# Changing an antibody Fv against a Tumebacillus HMA domain-containing protein

The target, an HMA domain-containing protein from Tumebacillus: MATGKFILQGMKGEDDAKRVDETLRGVWGIQDVNLHVEKAEVNFRYDERAASYQDLKQALIDQGFGVVEGRMSDGQRL

The starting Fv, numbered sequentially along each chain: VH: EVKLVESGPELKKPGETVKISCKASGFTFTDFVMNWVKQAPGKGLKWMGWIDAENGQTTYADDFKGRFAFSLETSASTAYLQINNLKNEDTATYFCARAEEPLSAMDYWGQGTTLTVSS VL: DIVMTQAPATLSVTPGDRVSLSCRASQSVLMRLYWYQQKSHESPRLLLKYADESISGIPSRFSGSGSGSDFTLTINSVEPEDVGMYYCQNDFDIPATFGGGTKLEIK

Folding the sequences together gives this model.
């Protein structure tokens, strides 16, 4: 299991949040998606044997979002 | 104590090059992102871009693509701003500012480096 | 680029006053809004992040409110040392942009 965070450019509200959630949950290997709509951030957990970090990033880019790779908090970086 | 100490004032002529340093202490340099911010005399703040000390990736605001370059000396915990082919409009104070990640609050700032470009 | 508009340009107050500084974005920036203080001849200091989140070491008289495109910095009881420039900044898009600032001065 791996974790990651994206900071999303172009996410303007709840309709975009639904698209982000659906896009990530549609990738084989996604386990958890925690979307912070008001900050345009998403934290996620995935099975790296089934999907790569870059696969998740590309899925969002394909939906028209800019994606900046974020960092987990100190307690979440492990 | 987190500190960012920038290099001293610079007086230059148009066409010259300047390299401003920002030496960090009190934190793990490679865990952070270094932003650069310009403030022309009597003006507000203008974001120039950032360099990620973790991986060396840079992002420049459009107005600062070309003559401006961010770099790192990780062994010295130092970030650099180089400005080539200096112009009169480059006269400003230049701040380095730390952030925890790309696109986040700038929580600690250097004291600023004053650059004067005049013929 | 997202344009950040601050009002008023200058605010003259008496110590003890409750004051509010306005910041408006040309489009929604959600909660990706930060406030900085810059005293004369000093570097900026982060006051608030994500519109309303407090920063360790910043006096509790500074508070923030708003979301989307309309934001307010409130100083509950102004002190003489609060004189300076106040800037809002967003990082919703690249480039990050600052407002033009509000100058706070004592009458």
């Amino acid at each position: 299991m791996a974790t990651g965070k994206f900071i999303l450019q172009g996410m303007k509200g709840e309709d975009d949040a639904k698209r982000v959630d659906e896009t990530l949950r549609g990738v084989w290997g996604i386990q958890d998606v925690n979307l912070h709509v008001e900050k345009a951030e998403v934290n996620f957990r995935y099975d790296e044997r089934a999907a790569s970090y870059q696969d998740l990033k590309q899925a969002l880019i394909d939906q028209g979002f800019g994606v900046v790779e974020g960092r987990m908090s100190d307690g979440q970086r492990l | 104590e987190v500190k960012l100490v920038e290099s001293g004032p610079e007086l230059k002529k148009p066409g010259e090059t300047v390299k401003i340093s920002c030496k960090a202490s009190g934190f793990t340099f490679t865990d952070f992102v270094m932003n650069w911010v310009k403030q022309a005399p009597g003006k507000g703040l203008k974001w120039m871009g950032w360099i990620d000390a973790e991986n060396g990736q840079t992002t420049y605001a459009d107005d600062f693509k070309g003559r401006f370059a961010f770099s790192l000396e990780t062994s010295a915990s130092t970030a650099y701003l180089q400005i080539n082919n200096l112009k009169n409009e480059d006269t400003a104070t230049y701040f380095c500012a730390r952030a925890e990640e790309p696109l986040s609050a700038m929580d600690y700032w250097g004291q600023g480096t004053t650059l004067t470009v005049s013929s | 680029d997202i344009v950040m508009t601050q009002a008023p340009a200058t605010l003259s107050v008496t110590p003890g006053d409750r004051v509010s500084l306005s910041c408006r974005a040309s489009q929604s920036v959600l909660m990706r809004l930060y406030w900085y203080q810059q005293k004369s001849h000093e570097s900026p200091r982060l006051l608030l992040k994500y519109a309303d989140e407090s920063i360790s070491g910043i006096p509790s008289r500074f508070s923030g409110s708003g979301s989307g495109s309309d934001f307010t910095l409130t100083i509950n009881s102004v002190e003489p040392e609060d004189v300076g420039m106040y800037y809002c900044q967003n990082d919703f898009d690249i480039p990050a942009t600052f407002g033009g600032g509000t100058k706070l001065e004592i009458k």

All structures and effects on binding described here were computed, not measured.

## Lysine in place of light Met31, phenylalanine in place of light Tyr50

The predicted outcome was improved engagement of the target, and this mutant became the incumbent. In CDR-L1, Lys31 kept methionine's packing and backbone hydrogen bond with target Glu38, whose charge may suit lysine. In CDR-L2, Phe50 still lay against target Lys39 but lost the hydrogen bond to Glu41, which was apparently dispensable.

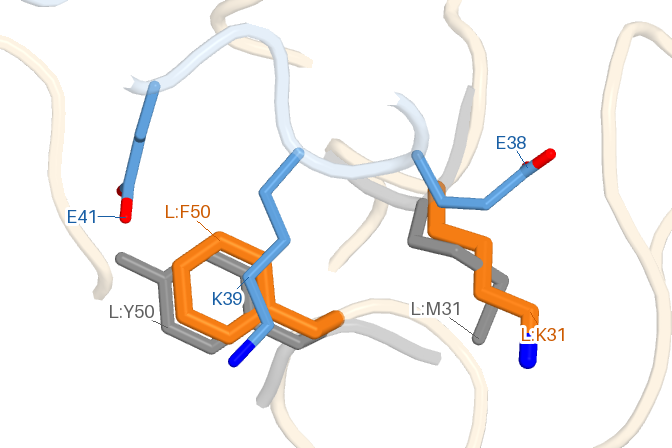
Light Lys31 and Phe50 near target Glu38, Lys39 and Glu41, with old side chains gray, new ones orange and target residues blue. Here and below, any dashes link polar atoms that lie close in one sampled model; the text follows the consensus of the predictions, so the two can differ.

## Glutamine in place of heavy Phe32, leucine in place of heavy Glu101, aspartate in place of heavy Pro102

Judged against the incumbent, these changes greatly diminished predicted binding. In CDR-H3, Glu101 had formed a salt bridge with target Lys5 and Pro102 had rested on Val68, while Phe32 in CDR-H1 only grazed Arg71. The mutant could not be placed reliably, perhaps because it removed a paired charge and put another beside a nonpolar surface.

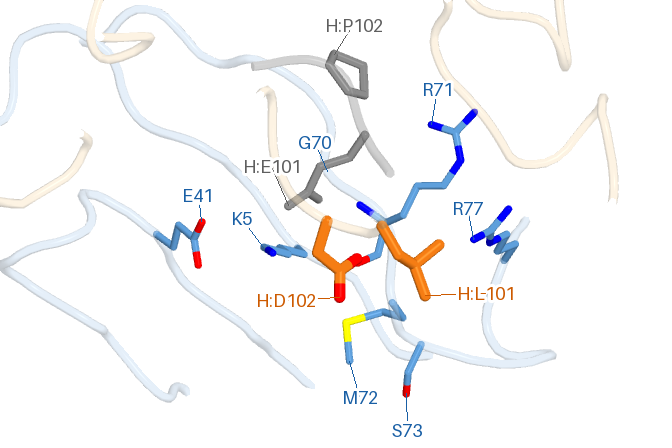
Heavy Leu101 and Asp102, overlaid on the earlier pose, near target Lys5, Glu41 and Arg71.

## Tyrosine in place of light Phe92, valine in place of light Ile94

The binder bearing these CDR-L3 changes was predicted to engage less tightly than the incumbent. Phe92 had skimmed the target from Gln9 to Lys12, whereas Tyr92 hydrogen-bonded to the Gly10 backbone. Val94, like isoleucine, only brushed Gln9. These contacts did not explain the loss.

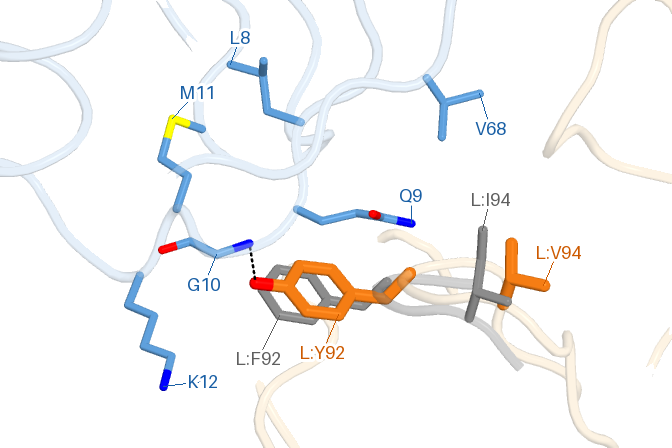
Light Tyr92 and Val94 near target Gln9, Gly10 and Met11.

## Glutamate in place of heavy Asp31, tyrosine in place of heavy Glu101, glutamine in place of light Ile94

This mutant's modelled binding was sharply diminished. Tyr101 packed against target Ile7 and Gly70 and hydrogen-bonded to Glu41, but gave up the Lys5 salt bridge and a hydrogen bond to the Arg71 backbone. With the other two positions still making only glancing contact, losing the acid was the likeliest cause.

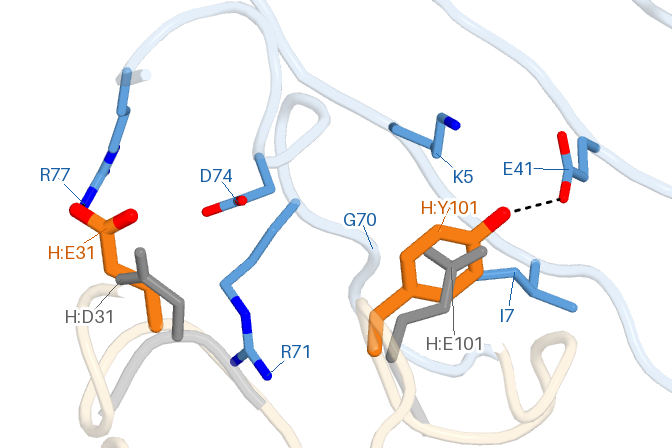
Heavy Tyr101 and Glu31 near target Lys5, Ile7, Glu41 and Arg71.

## Aspartate in place of heavy Glu54, asparagine in place of light Arg32

Bearing these changes, the binder was predicted to bind far less strongly and had no dependable pose. Glu54 in CDR-H2 had paired with target Arg71. Arg32 in CDR-L1 had packed on target Lys39, hydrogen-bonded to its backbone and formed a salt bridge with Glu41. The shorter replacements may have failed to reach these partners.

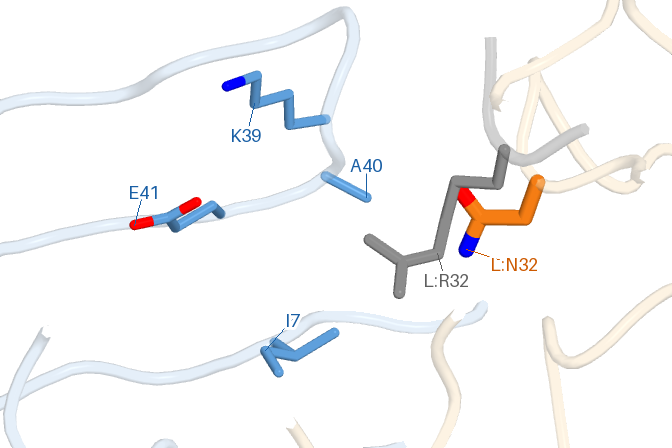
Light Asn32 near target Lys39, Ala40 and Glu41.

## Valine in place of heavy Asp52, lysine in place of light Arg32

The computed outcome was a loss. Val52 in CDR-H2 gave up aspartate's salt bridge with target Arg71. Lys32 preserved both contacts with target Lys39 but missed Glu41, suggesting that positive charge alone could not substitute for arginine's reach and shape. Either missing bridge could have mattered.

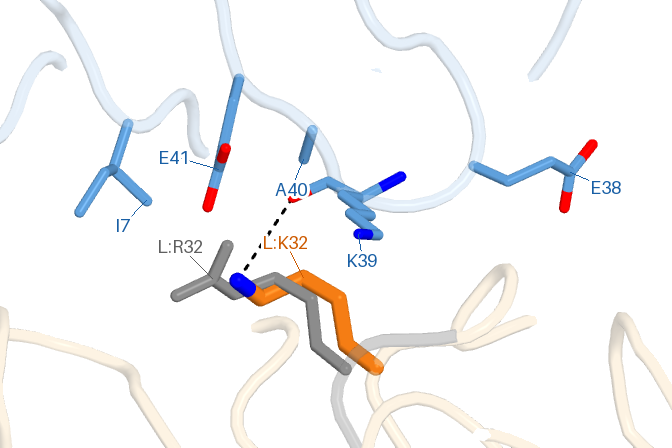
Light Lys32 near target Lys39 and Glu41.

## Aspartate in place of heavy Glu101 and light Leu30, histidine in place of light Arg32, methionine in place of light Phe92

Against the incumbent, these changes conferred much weaker predicted binding, with no trustworthy pose. Leu30 in CDR-L1 had packed on target Glu38 and Ala40, where aspartate risked charge repulsion, and histidine probably could not reproduce Arg32's salt bridge. No single change could be blamed.

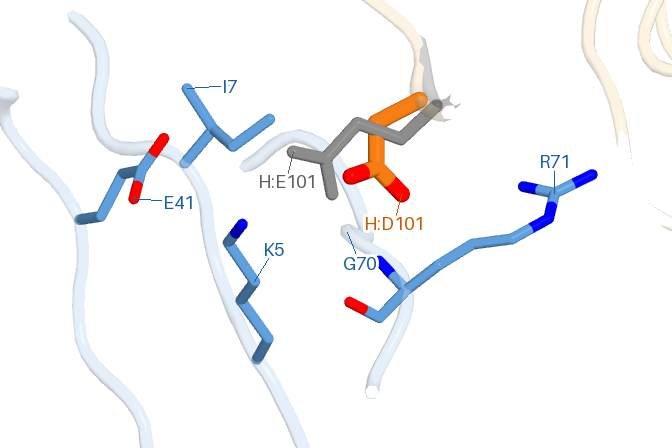
Heavy Asp101, overlaid on the earlier pose, near target Lys5, Ile7 and Arg71.

## Phenylalanine in place of light Leu30, asparagine in place of light Arg32, histidine in place of light Phe50

This binder was expected to engage far less tightly than the incumbent, and its placement was uncertain. All three original residues had gripped the target between Glu38 and Glu41, so changing their size and polarity together plausibly spoiled that fit.

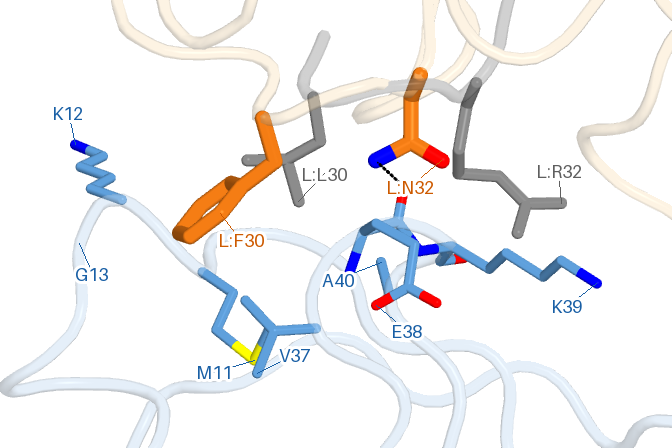
Light Phe30 and Asn32 near target Glu38, Lys39 and Ala40.

## Arginine in place of heavy Glu54, alanine in place of heavy Pro102, phenylalanine in place of heavy Leu103

The mutant's predicted binding fell steeply. Arg54 hydrogen-bonded to the backbone of target Glu69, but both CDR-H2 salt bridges to Arg71 vanished, possibly through repulsion between the arginines. In CDR-H3, Ala102 scarcely reached target Val68, and Phe103 kept Val68 but traded Ile7 for Gln9, probably loosening the nonpolar packing.

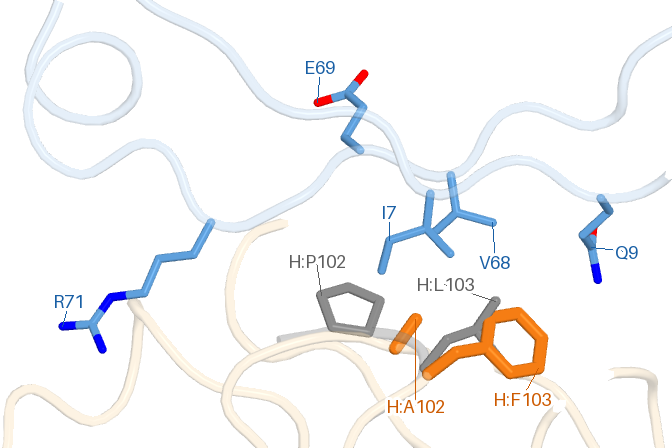
Heavy Phe103 and Ala102 near target Ile7, Gln9 and Val68.

## Arginine in place of heavy Glu54, aspartate in place of heavy Glu100, alanine in place of light Phe50, valine in place of light Ile94

With these changes, the binder was modelled as binding much less strongly, in no reliable orientation. Glu100 in CDR-H3 and Ile94 had been marginal contacts. Likelier causes were the positive charge again introduced near target Arg71 and the removal of the ring against Lys39.

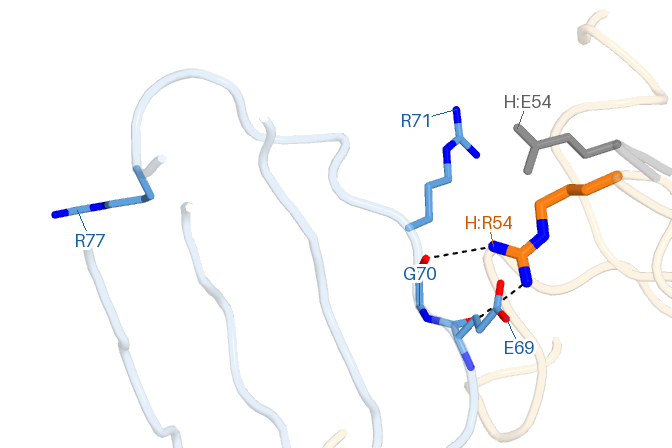
Heavy Arg54 near target Glu69 and Arg71.

## Glutamate in place of heavy Asp52, alanine in place of light Arg32

The predicted outcome was a large loss, and no convincing pose emerged. Glu52 retained the charge that had paired with target Arg71, though on a longer side chain. Alanine could not supply Arg32's reach to target Lys39 and Glu41, making it the stronger suspect.

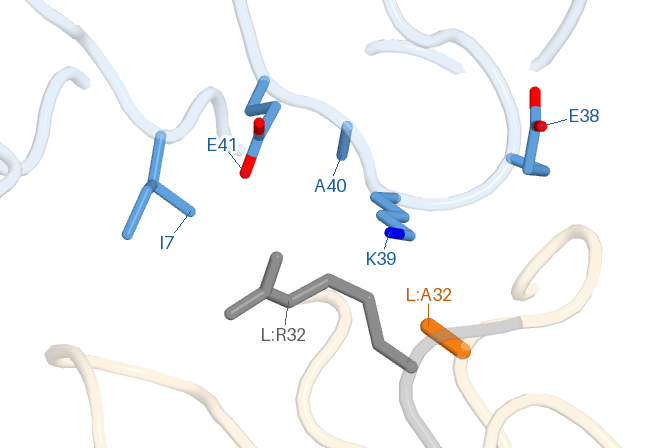
Light Ala32 near target Lys39 and Glu41.

## Glutamate in place of heavy Asp31, tryptophan in place of heavy Glu54, arginine in place of light Phe92, glutamine in place of light Asp93

Judged against the incumbent, these changes improved predicted binding, and all were carried forward. Trp54 exchanged a salt bridge for packing on target Arg71, Arg77 and Leu78; a broad ring suits arginine's flat face. Arg92 turned a glancing contact into hydrogen bonds with the target's Leu8 and Met11 backbone, plus a backbone-mediated bond to Gln9. Glu31 gained a backbone hydrogen bond with target Arg77 despite nearing acidic Asp74, while Gln93 lost aspartate's bond to Gln9. Trp54 and Arg92 were plausible contributors, but neither was tested alone.

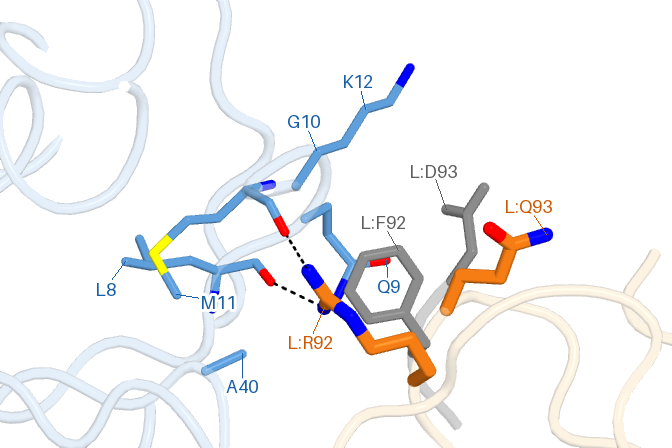
Light Arg92 and Gln93 near target Leu8, Gln9 and Met11.

## Isoleucine in place of heavy Leu103, glycine in place of light Arg32, tyrosine in place of light Phe50, proline in place of light Arg92

This binder was predicted to engage far less tightly than the new incumbent. Gly32 lost target Lys39 and Glu41, Pro92 packed on Ile7 but lost the bonds to Leu8 and Met11, and Ile103 held only Val68. Tyr50 stayed against Lys39. New CDR-L3 contacts with target Gln9 and Gly10 apparently could not compensate.

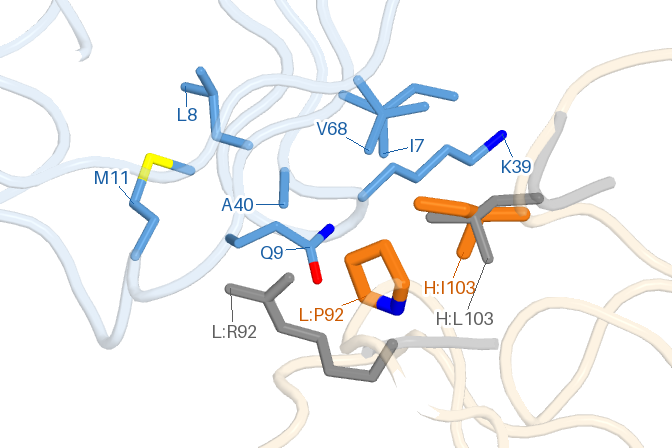
Light Pro92 and heavy Ile103 near target Ile7, Leu8, Met11 and Val68.

## Tryptophan in place of heavy Glu100, aspartate in place of heavy Glu101, proline in place of light Ala96

This mutant's computed binding was enhanced, and it became the incumbent. Trp100 exchanged a backbone hydrogen bond with target Arg77 for packing on Arg71 and Ser73 and a bond to the Arg71 backbone. Asp101 kept the Lys5 salt bridge, Ile7 packing and Arg71 backbone bond, and its shorter side chain no longer crowded Glu41, perhaps easing repulsion. Pro96 in CDR-L3 made no lasting contact. The gain came although heavy Asp52 lost its salt bridge.

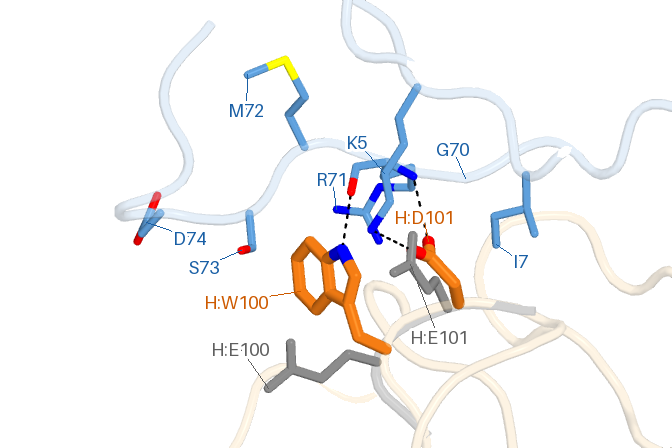
Heavy Asp101 and Trp100 near target Lys5, Ile7, Arg71 and Ser73.

## Tyrosine in place of heavy Phe32, glutamate in place of heavy Gln57, alanine in place of heavy Ser104

Bearing these changes, the binder was expected to bind about as strongly as the incumbent, which was retained. Tyr32 grazed target Arg71 as phenylalanine had, and positions 57 (CDR-H2) and 104 (CDR-H3) still lacked steady contacts. Heavy Asp52 regained its salt bridge without evident benefit.

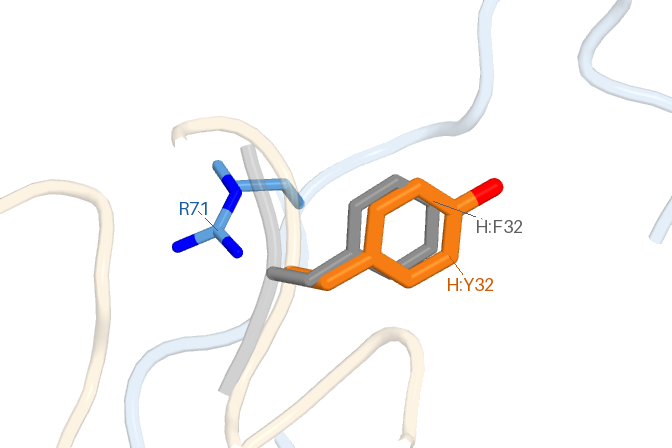
Heavy Tyr32 near target Arg71.

## Aspartate in place of heavy Glu31, glutamate in place of heavy Trp100, asparagine in place of light Leu30, tyrosine in place of light Phe50

The predicted outcome was a large loss. Glu100 gave up the packing on target Arg71 and Ser73, Asp31 lost a backbone hydrogen bond with Arg71, and Asn30 left Ala40 while bonding to the Val37 backbone. Tyr50 regained its bond to Glu41. The new polar contacts seemingly could not replace the lost packing.

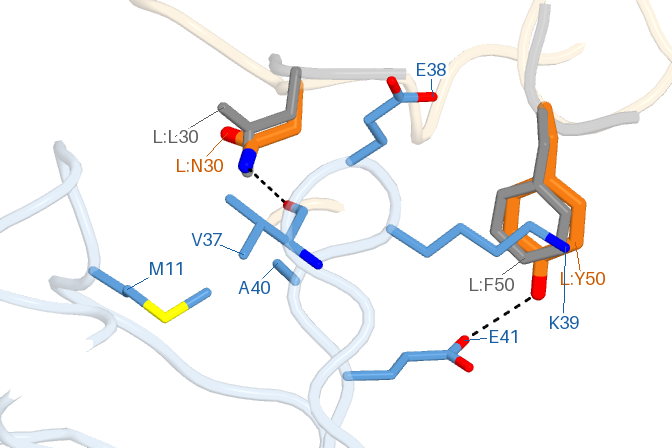
Light Asn30 and Tyr50 near target Val37, Glu38, Ala40 and Glu41.

## The final design and what the predictions favored

The best design was the mutant that introduced heavy Trp100, heavy Asp101 and light Pro96. It also carried heavy Glu31 and Trp54 and light Lys31, Phe50, Arg92 and Gln93. Its interface was confidently modelled, and its predicted binding far exceeded that of the starting Fv.

Its sequence: VH: EVKLVESGPELKKPGETVKISCKASGFTFTEFVMNWVKQAPGKGLKWMGWIDAWNGQTTYADDFKGRFAFSLETSASTAYLQINNLKNEDTATYFCARAWDPLSAMDYWGQGTTLTVSS VL: DIVMTQAPATLSVTPGDRVSLSCRASQSVLKRLYWYQQKSHESPRLLLKFADESISGIPSRFSGSGSGSDFTLTINSVEPEDVGMYYCQNDRQIPPTFGGGTKLEIK

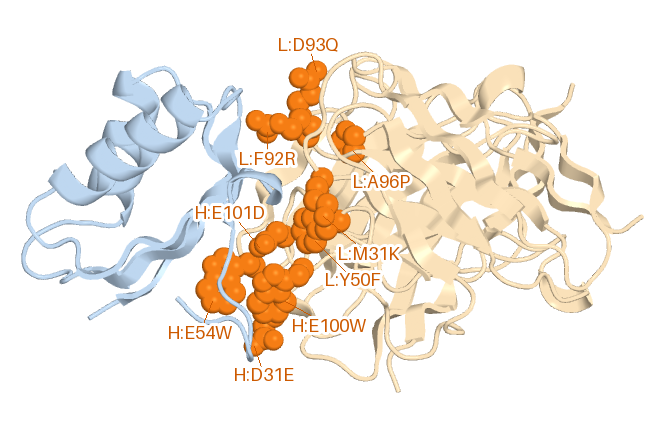
The final complex, with the target pale blue, the binder pale orange and side chains that differ from the start as orange spheres.

Because changes came in groups, the preferences at individual positions remained inferences. On the heavy chain, the predictions favored tryptophans at 54 and 100 against target Arg71, an acid at 101 for Lys5, and nonpolar Pro102 and Leu103 over Val68 and Ile7.

On the light chain, they favored Leu30, Lys31, Arg32 and Phe50 around target Glu38 to Glu41, with Glu53 pairing with Lys39. Arginine at 92 suited the target backbone at Leu8 and Met11.

Every mutant that replaced light Arg32 or Leu30 was predicted to bind worse, as was every one that removed the acid at heavy 101 or the ring at light 50. The predictions also argued against arginine at heavy 54 and against trading close packing for additional polar contacts.